Designing a nanobody against an archaeal GTP-binding protein

How can a binder grip a surface crowded with carboxylates? Acidic side chains are comfortable in water, and covering them costs energy unless they find new polar partners. This site, on a GTP-binding protein from Methanomassiliicoccales, combines a glutamate-rich helix and an acidic loop with a few hydrophobic residues and lysines.

The target, possibly one domain of a larger protein: MEKKKIIRKICLLGDGGVGKTSLISRYVLNSYSDEYIRSIGTRVSKKVIEYDDCELTLMIWDVLGQKSQKTLHAAYYRGANGVLLVCDNAREETLLHLPMWKQDLMEVTGSIPLIAIINKADLGSALSKDALAQVCSALGKSPMYTSAKSGEGVQEAFETLGSEIIEVSK

The starting nanobody: EVQLQASGGGLVQPGGSLRLSCAASGIDLEKFANSWYRQAPGKQREVVATITKTGIIAYQDSVEGRFTISRDMAKNTVYLQMNSLKPEDTAVYFCNARRRVGRNLDYWGQGTQVTVSS

Modelled complex:
């Protein structure tokens, strides 16, 4: 009996400089398997996750050289089955922008599994309790903490998103 | 000891409504994905509705727009509101709590019969 094999697209979203590319590099550990979609400035990495009942291949989309904190090309979002919203533990404005990133994505994909990430957990926090409460309310969930540098939370974040995707897949 | 107790089934005429409840003990439902499955006579068990740990909801195409899954975390209970019932909805309905990250956990409730008379 072969396990069911599932291939799903996910996007990383968030302001420039929050560590999206570093999170992917830490998780994948093999950047040489990357593929590029130059017309929309996108790198696609691949990671296989083994669950007891299925094998999930994540196609992980990342924007290259993000210079704007604004709208990405619609093709970047199209077909996404899940999303990591990433902010920077040391820069409160990146947290406050997460609901806008969610809105931009949902206009293309509708409601899909979403994990919010506070990256750079190895640094001292610059996030106020008020900002955290506001964003948790707007997203309807609490963020997970990660560090691409130390590895804290990275595998758990991707695997949690993967589990969410499987639960809503046919 | 983990228990999922499904209730609220019964006999109903086409077009009617039922509300199924699944009360959990021994686990905290908010840490799991929660699903309703159904099994009609001679058929395989199929998923009807799911609410993931983070609140994403998915429905089987044949019930979308008619069924609503919800949770009450204070009561540690998941619900399935079933409206505009059809004879094709006749089945035993089961609740499920599942988690795949970390320790793989998969809990099932006892079934509750739903019968839609034609």
């Amino acid at each position: 009996m072969e396990k069911k094999k599932i291939i799903r697209k996910i996007c990383l979203l968030g302001d420039g400089g929050v560590g999206k590319t570093s999170l992917i590099s830490r998780y994948v550990l093999n950047s040489y398997s990357d593929e590029y979609i130059r017309s929309i400035g996108t790198r696609v990495s691949k990671k296989v996750i083994e669950y007891d009942d299925c094998e999930l291949t994540l196609m992980i989309w990342d924007v290259l050289g993000q210079k704007s904190q604004k709208t990405l090309h619609a093709a970047y979002y199209r077909g996404a089955n899940g999303v990591l919203l990433v902010c920077d533990n040391a820069r409160e404005e990146t947290l406050l922008h997460l609901p806008m990133w969610k809105q931009d994505l949902m206009e293309v994909t509708g409601s899909i599994p979403l994990i919010a990430i506070i990256n750079k957990a190895d640094l001292g926090s610059a996030l106020s309790k008020d900002a955290l409460a506001q964003v948790c309310s707007a997203l309807g969930k609490s963020p997970m903490y990660t560090s691409a540098k130390s590895g804290e939370g990275v595998q758990e974040a991707f695997e949690t998103l993967g589990s969410e995707i499987i639960e809503v897949s046919k | 000891e983990v228990q999922l107790q499904a209730s609220g089934g019964g006999l109903v005429q086409p077009g009617g409504s039922l509300r199924l409840s699944c009360a959990a003990s021994g686990i905290d439902l908010e840490k799991f994905a929660n699903s309703w499955y159904r099994q009609a006579p001679g058929k395989q068990r199929e998923v009807v509705a799911t609410i993931t740990k983070t609140g994403i909801i998915a429905y089987q195409d044949s019930v979308e727009g008619r069924f609503t899954i919800s949770r009450d975390m204070a009561k540690n209970t998941v619900y399935l509101q079933m409206n505009s019932l059809k004879p094709e909805d006749t089945a035993v309905y089961f609740c499920n709590a599942r988690r795949r990250v970390g320790r793989n956990l998969d809990y099932w409730g006892q079934g509750t019969q739903v019968t839609v008379s034609s």

All structures here are computed, and the effect of each change is inferred from those models, with nothing measured. Residues are numbered sequentially along each chain, without an antibody numbering scheme. Each variant is built on and compared with the parent sequence, the best design so far.

What happens when the binder's CDR2 loses a methyl group, with I to V at position 56?

Result: Predicted binding is essentially unchanged, and the parent stays. I56 lies against target I112, P113 and V168. The shorter valine keeps the latter two, so reaching I112 seems to matter little.

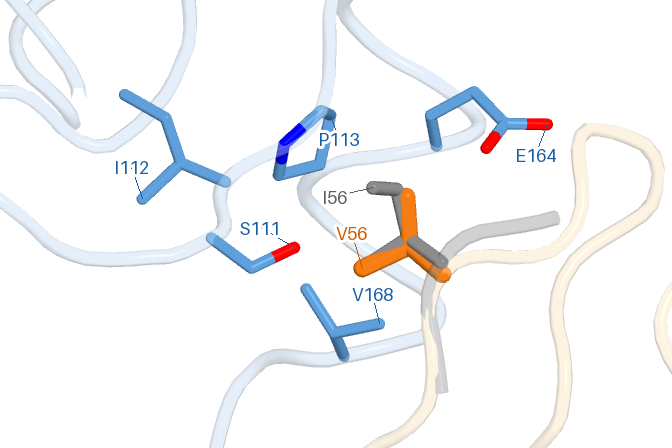
I to V at position 56 near target I112, P113 and V168, with old side chains gray, new ones orange and target residues blue in all close-ups. The close-ups each come from a single predicted structure, whose polar contacts are dashed; the text counts only contacts that most of the models share.

What about three replacements in CDR3: R to K at position 98, R to Q at 100 and V to M at 101?

Result: Predicted binding is greatly reduced, and the parent stands. Binder R100 normally forms salt bridges with target D53 and E167 while resting against Y51 and I166. Binder V101 touches target E159, and R98 grazes E167. The variant cannot be placed reliably. Neutral glutamine cannot form salt bridges, a plausible cause, though the replacements are not separated.

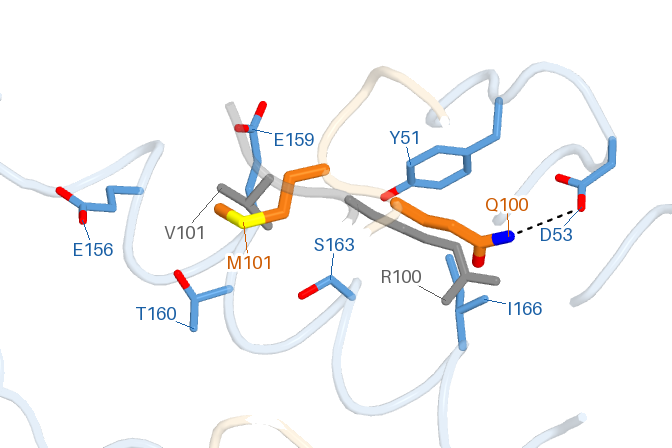
R to Q at position 100 and V to M at 101, near target Y51, D53, E159 and I166.

How does CDR2 respond to T to K at position 52 and T to F at 54?

Result: The pair is predicted to impair binding severely and is dropped. Both threonines hydrogen-bond to target E164, and binder T54 also bonds to target K141. No dependable complex emerges for the variant, perhaps because two bulky side chains displace small hydroxyl-bearing ones.

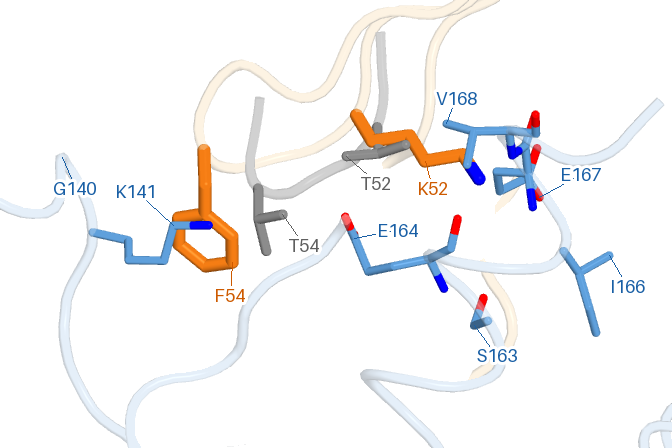
T to K at position 52 and T to F at 54, overlaid on the parent pose near target K141 and E164.

Suppose we combine T to K at position 50, in CDR2, with R to M at 100, in CDR3?

Result: Predicted binding falls sharply, so neither is kept. Binder T50 sits against target E167, a salt-bridge partner of binder R100. Methionine removes that charge, and lysine may be too long to supply it from position 50. With no trustworthy pose, this remains conjecture.

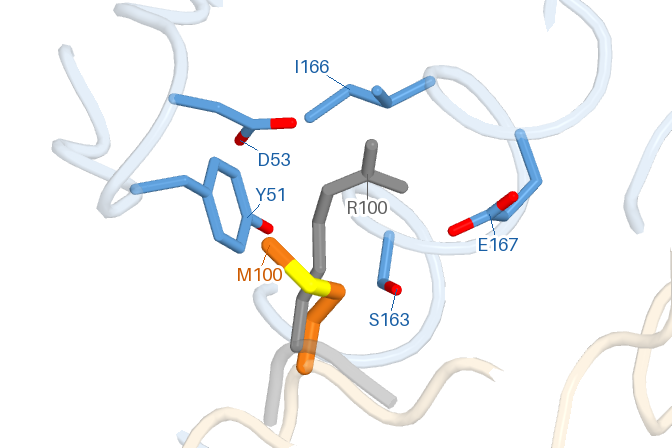
R to M at position 100, overlaid on the parent pose near target Y51, D53 and E167.

What follows from trimming CDR2, with K to A at position 53 and I to A at 56?

Result: Predicted binding is improved, and this variant becomes the parent. Binder residue 53 bonds to target E164 through its backbone, which alanine preserves. A56 only brushes target P113, E164 and V168, but binder V47 now meets target K170, and binder R100 reaches target S163. Less bulk may let the nanobody settle differently, although either replacement could be responsible.

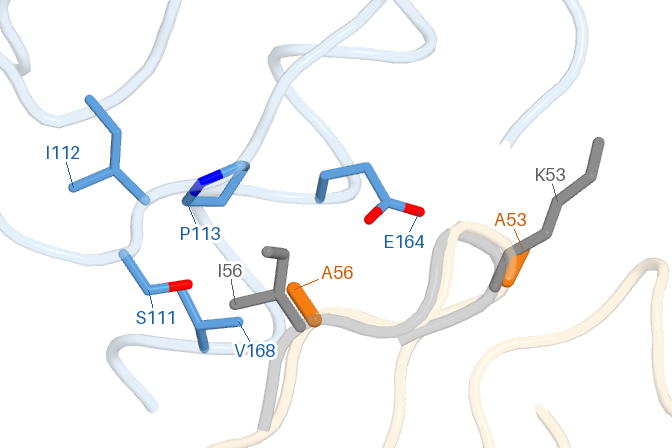
K to A at position 53 and I to A at 56, near target P113, E164 and V168.

Now consider A to K at position 33 in CDR1, with T to D at 50 and T to A at 54 in CDR2. What would you expect?

Result: Predicted binding is much reduced, and the parent is retained. Binder A33 and T50 both lie against target E167, where lysine could crowd and aspartate could repel. Alanine at 54 also removes a hydroxyl that bonds to target E164. The variant's placement is too uncertain to distinguish these explanations.

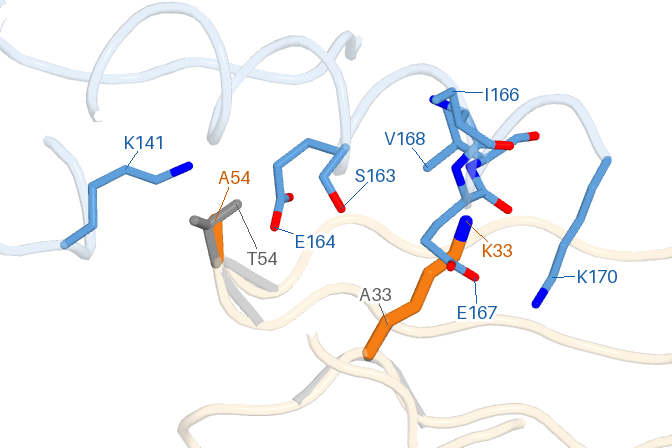
A to K at position 33 and T to A at 54, overlaid on the parent pose near target E164 and E167.

How does the binder fare with S to V at position 35 in CDR1, plus R to N at 98 and R to S at 100 in CDR3?

Result: These replacements are predicted to impair binding greatly and are set aside. In the parent, S35 hydrogen-bonds to target K170, R98 pairs with target D53, and R100 pairs with both D53 and E167. The new side chains cannot reproduce those interactions, which may explain why no convincing pose appears.

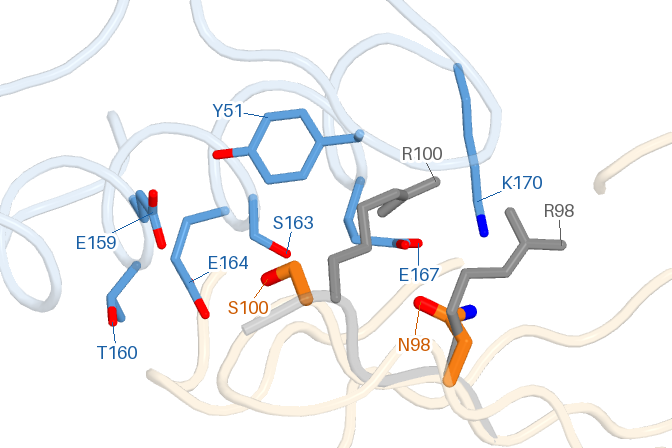
R to N at position 98 and R to S at 100, overlaid on the parent pose near target Y51, E167 and K170.

What does N to T at position 104, in CDR3, do?

Result: Predicted binding is about the same, so the parent keeps asparagine. Threonine preserves the hydrogen bond to target D52 and adds a backbone bond. Meanwhile, binder R98 loses its salt bridge to target D53, and binder V101 leaves target E159. Gains and losses may cancel.

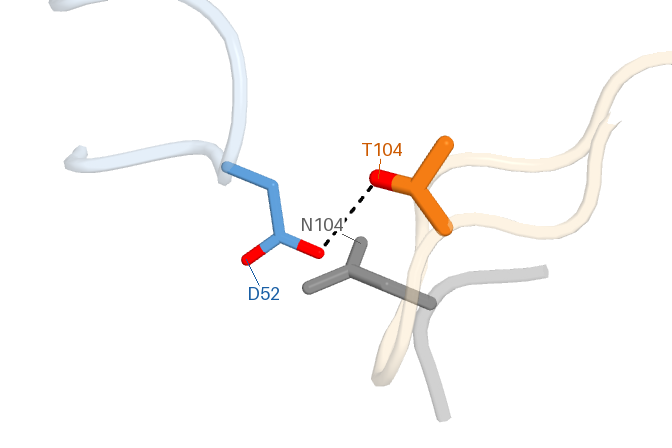
N to T at position 104, beside target D52.

And an exchange of one basic residue for another in CDR3, R to K at position 99?

Result: This replacement is predicted to improve binding and enters the parent sequence. Neither side chain touches the target consistently, so the contacts offer no explanation. An effect on loop shape is possible.

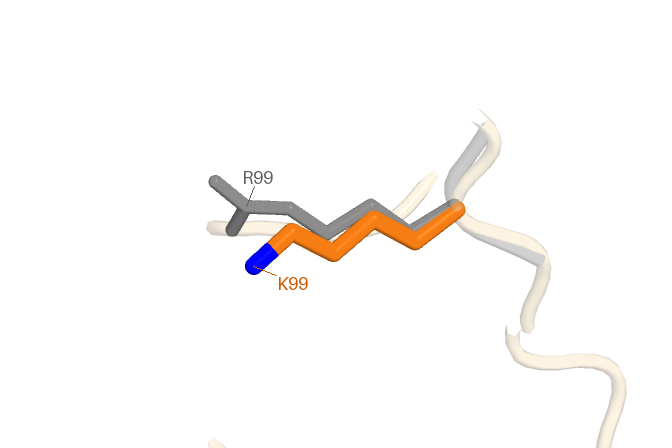
R to K at position 99, with no target residue close enough to draw.

What comes of D to I at position 28 and L to F at 29 in CDR1, together with R to K at 103 in CDR3?

Result: Predicted binding is improved, and all three are carried forward. None of these positions makes lasting contact with the target before or after, and binder A56 loses its touch on target P113. The contacts do not account for the gain, nor can any one replacement claim it.

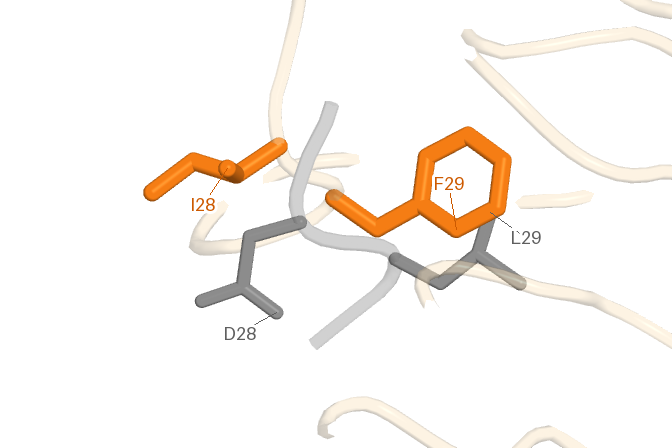
D to I at position 28 and L to F at 29, with no target residue close enough to draw.

What happens with R to S at position 100 alone?

Result: Predicted binding drops steeply, the pose becomes unreliable, and arginine stays. This variant isolates the contribution of binder R100. Its long side chain rests against target Y51, S163 and I166, and its charged tip pairs with D53 and E167. Serine has neither the reach nor the charge.

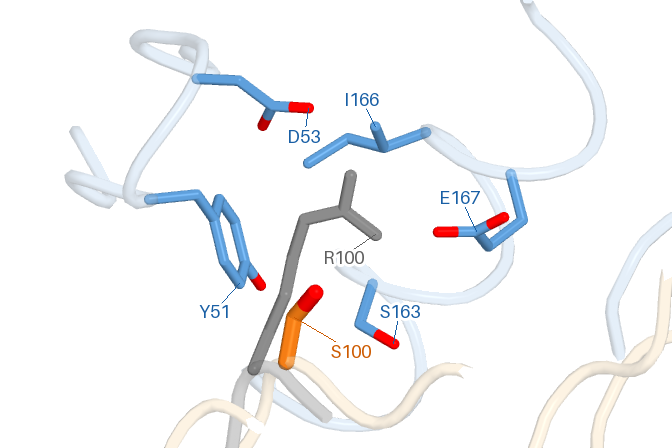
R to S at position 100, near target Y51, D53, I166 and E167.

How about A to V at position 56, in CDR2?

Result: Predicted binding is reduced, so alanine remains. Valine presses on target V168, which alanine only skims, but binder T50 loses contact with target K170. Since valine and isoleucine performed alike earlier, either branched side chain may hinder the fit elsewhere.

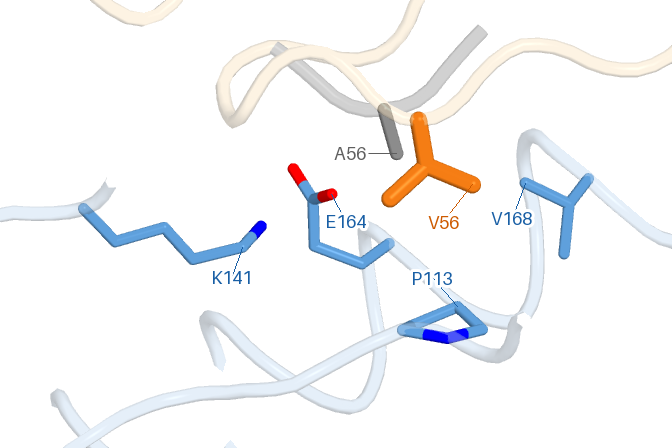
A to V at position 56, near target P113, E164 and V168.

What if K to E at position 31, in CDR1, accompanies T to K at 54, in CDR2?

Result: Predicted binding is far weaker, and the parent is kept. Binder K31 lightly touches target E156, which could repel a glutamate. Lysine at 54 gives up the hydroxyl serving target K141 and E164 and brings positive charge near K141. Either could matter, and the model finds no secure pose.

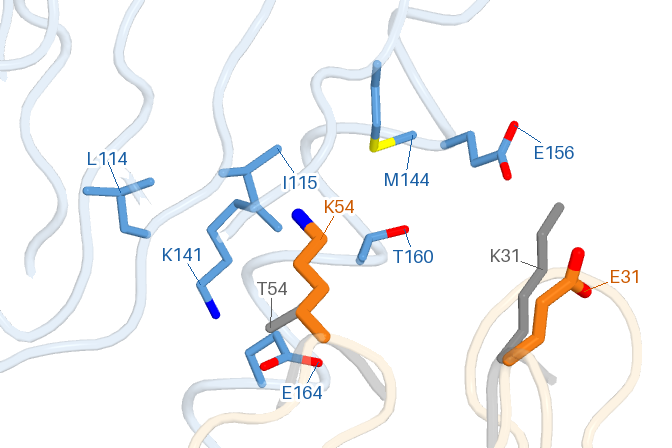
K to E at position 31 and T to K at 54, overlaid on the parent pose near target K141, E156 and E164.

What is the effect of G to E at position 55 in CDR2, with R to L at 100 and V to Y at 101 in CDR3?

Result: The combination is predicted to impair binding substantially and is not adopted. Binder L100 still lies against target Y51, S163 and I166, but forms no salt bridges. Binder Y101 meets target T160 instead of E159, and position 55 stays out of steady contact. Elsewhere, binder R98 pairs with target E167 but nears the like-charged K170, while binder T54 loses a hydrogen bond to target K141. Packing at 100 may be insufficient without charge, though the other replacements could contribute.

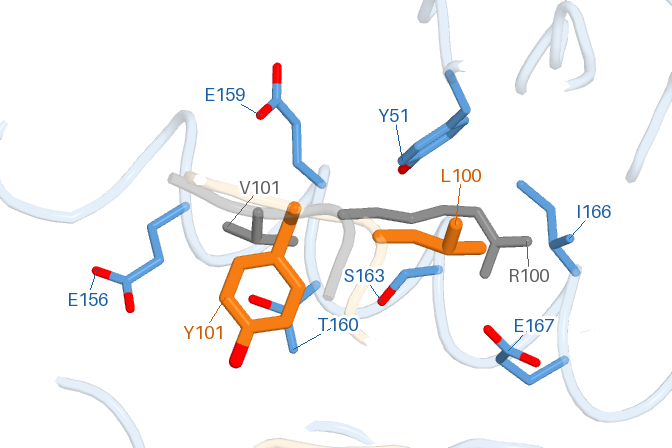
R to L at position 100 and V to Y at 101, near target Y51, T160, I166 and E167.

What does T to K at position 52 do by itself?

Result: Predicted binding is greatly reduced, with no credible pose, and threonine stays. Binder T52 nestles against target E164 and hydrogen-bonds to it. Lysine offers the complementary charge but is probably too long for so close a contact.

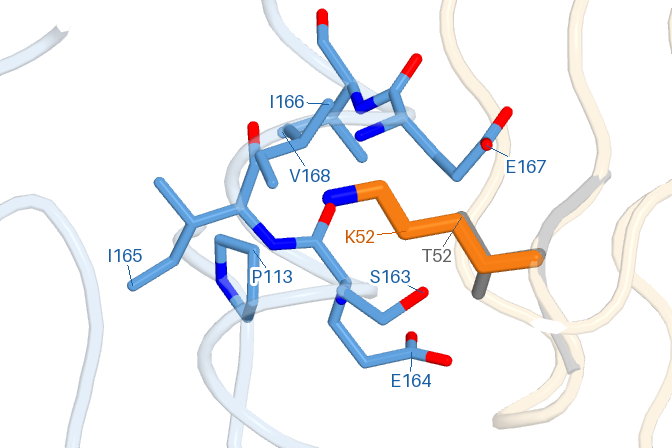
T to K at position 52, overlaid on the parent pose near target E164, E167 and V168.

The best design overall carries I28, F29, A53, A56, K99 and K103. Its predicted binding is much better than that of the starting nanobody, and its interface is modelled with confidence.

The final sequence: EVQLQASGGGLVQPGGSLRLSCAASGIIFEKFANSWYRQAPGKQREVVATITATGAIAYQDSVEGRFTISRDMAKNTVYLQMNSLKPEDTAVYFCNARKRVGKNLDYWGQGTQVTVSS

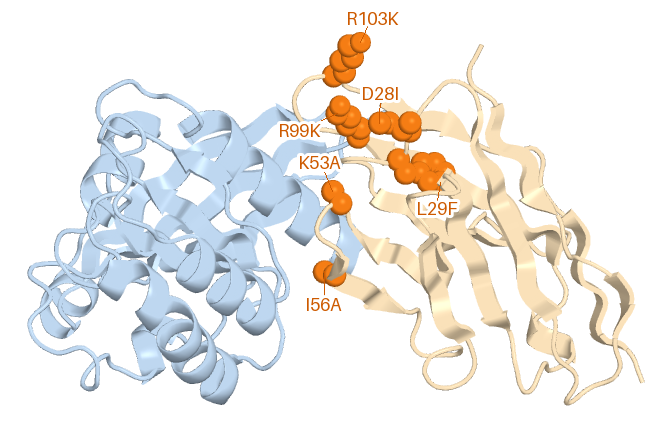
The final complex, with the target pale blue, the binder pale orange and side chains that differ from the start shown as orange spheres.

So what does this target want? The predictions favor arginine at binder position 100, lying along target Y51 and I166 and pairing with D53 and E167. They favor a compact hydrogen-bonding residue, threonine, at 52 beside target E164, and probably at 54 too, though that position is never changed alone. Alanine suits 56 better than valine, and position 53 appears to need only its backbone.

Around this core, binder A33 and T50 fit against target E167, S35 and Y37 hydrogen-bond to target K170, and R98 pairs with target D53. Asparagine or threonine at 104 can serve target D52. K99 is favored, as is the group I28, F29 and K103, for reasons the contacts do not reveal. The predictions argue against removing the arginine at 100, enlarging 56, or putting lysine into a close contact such as 52 simply because the target is acidic.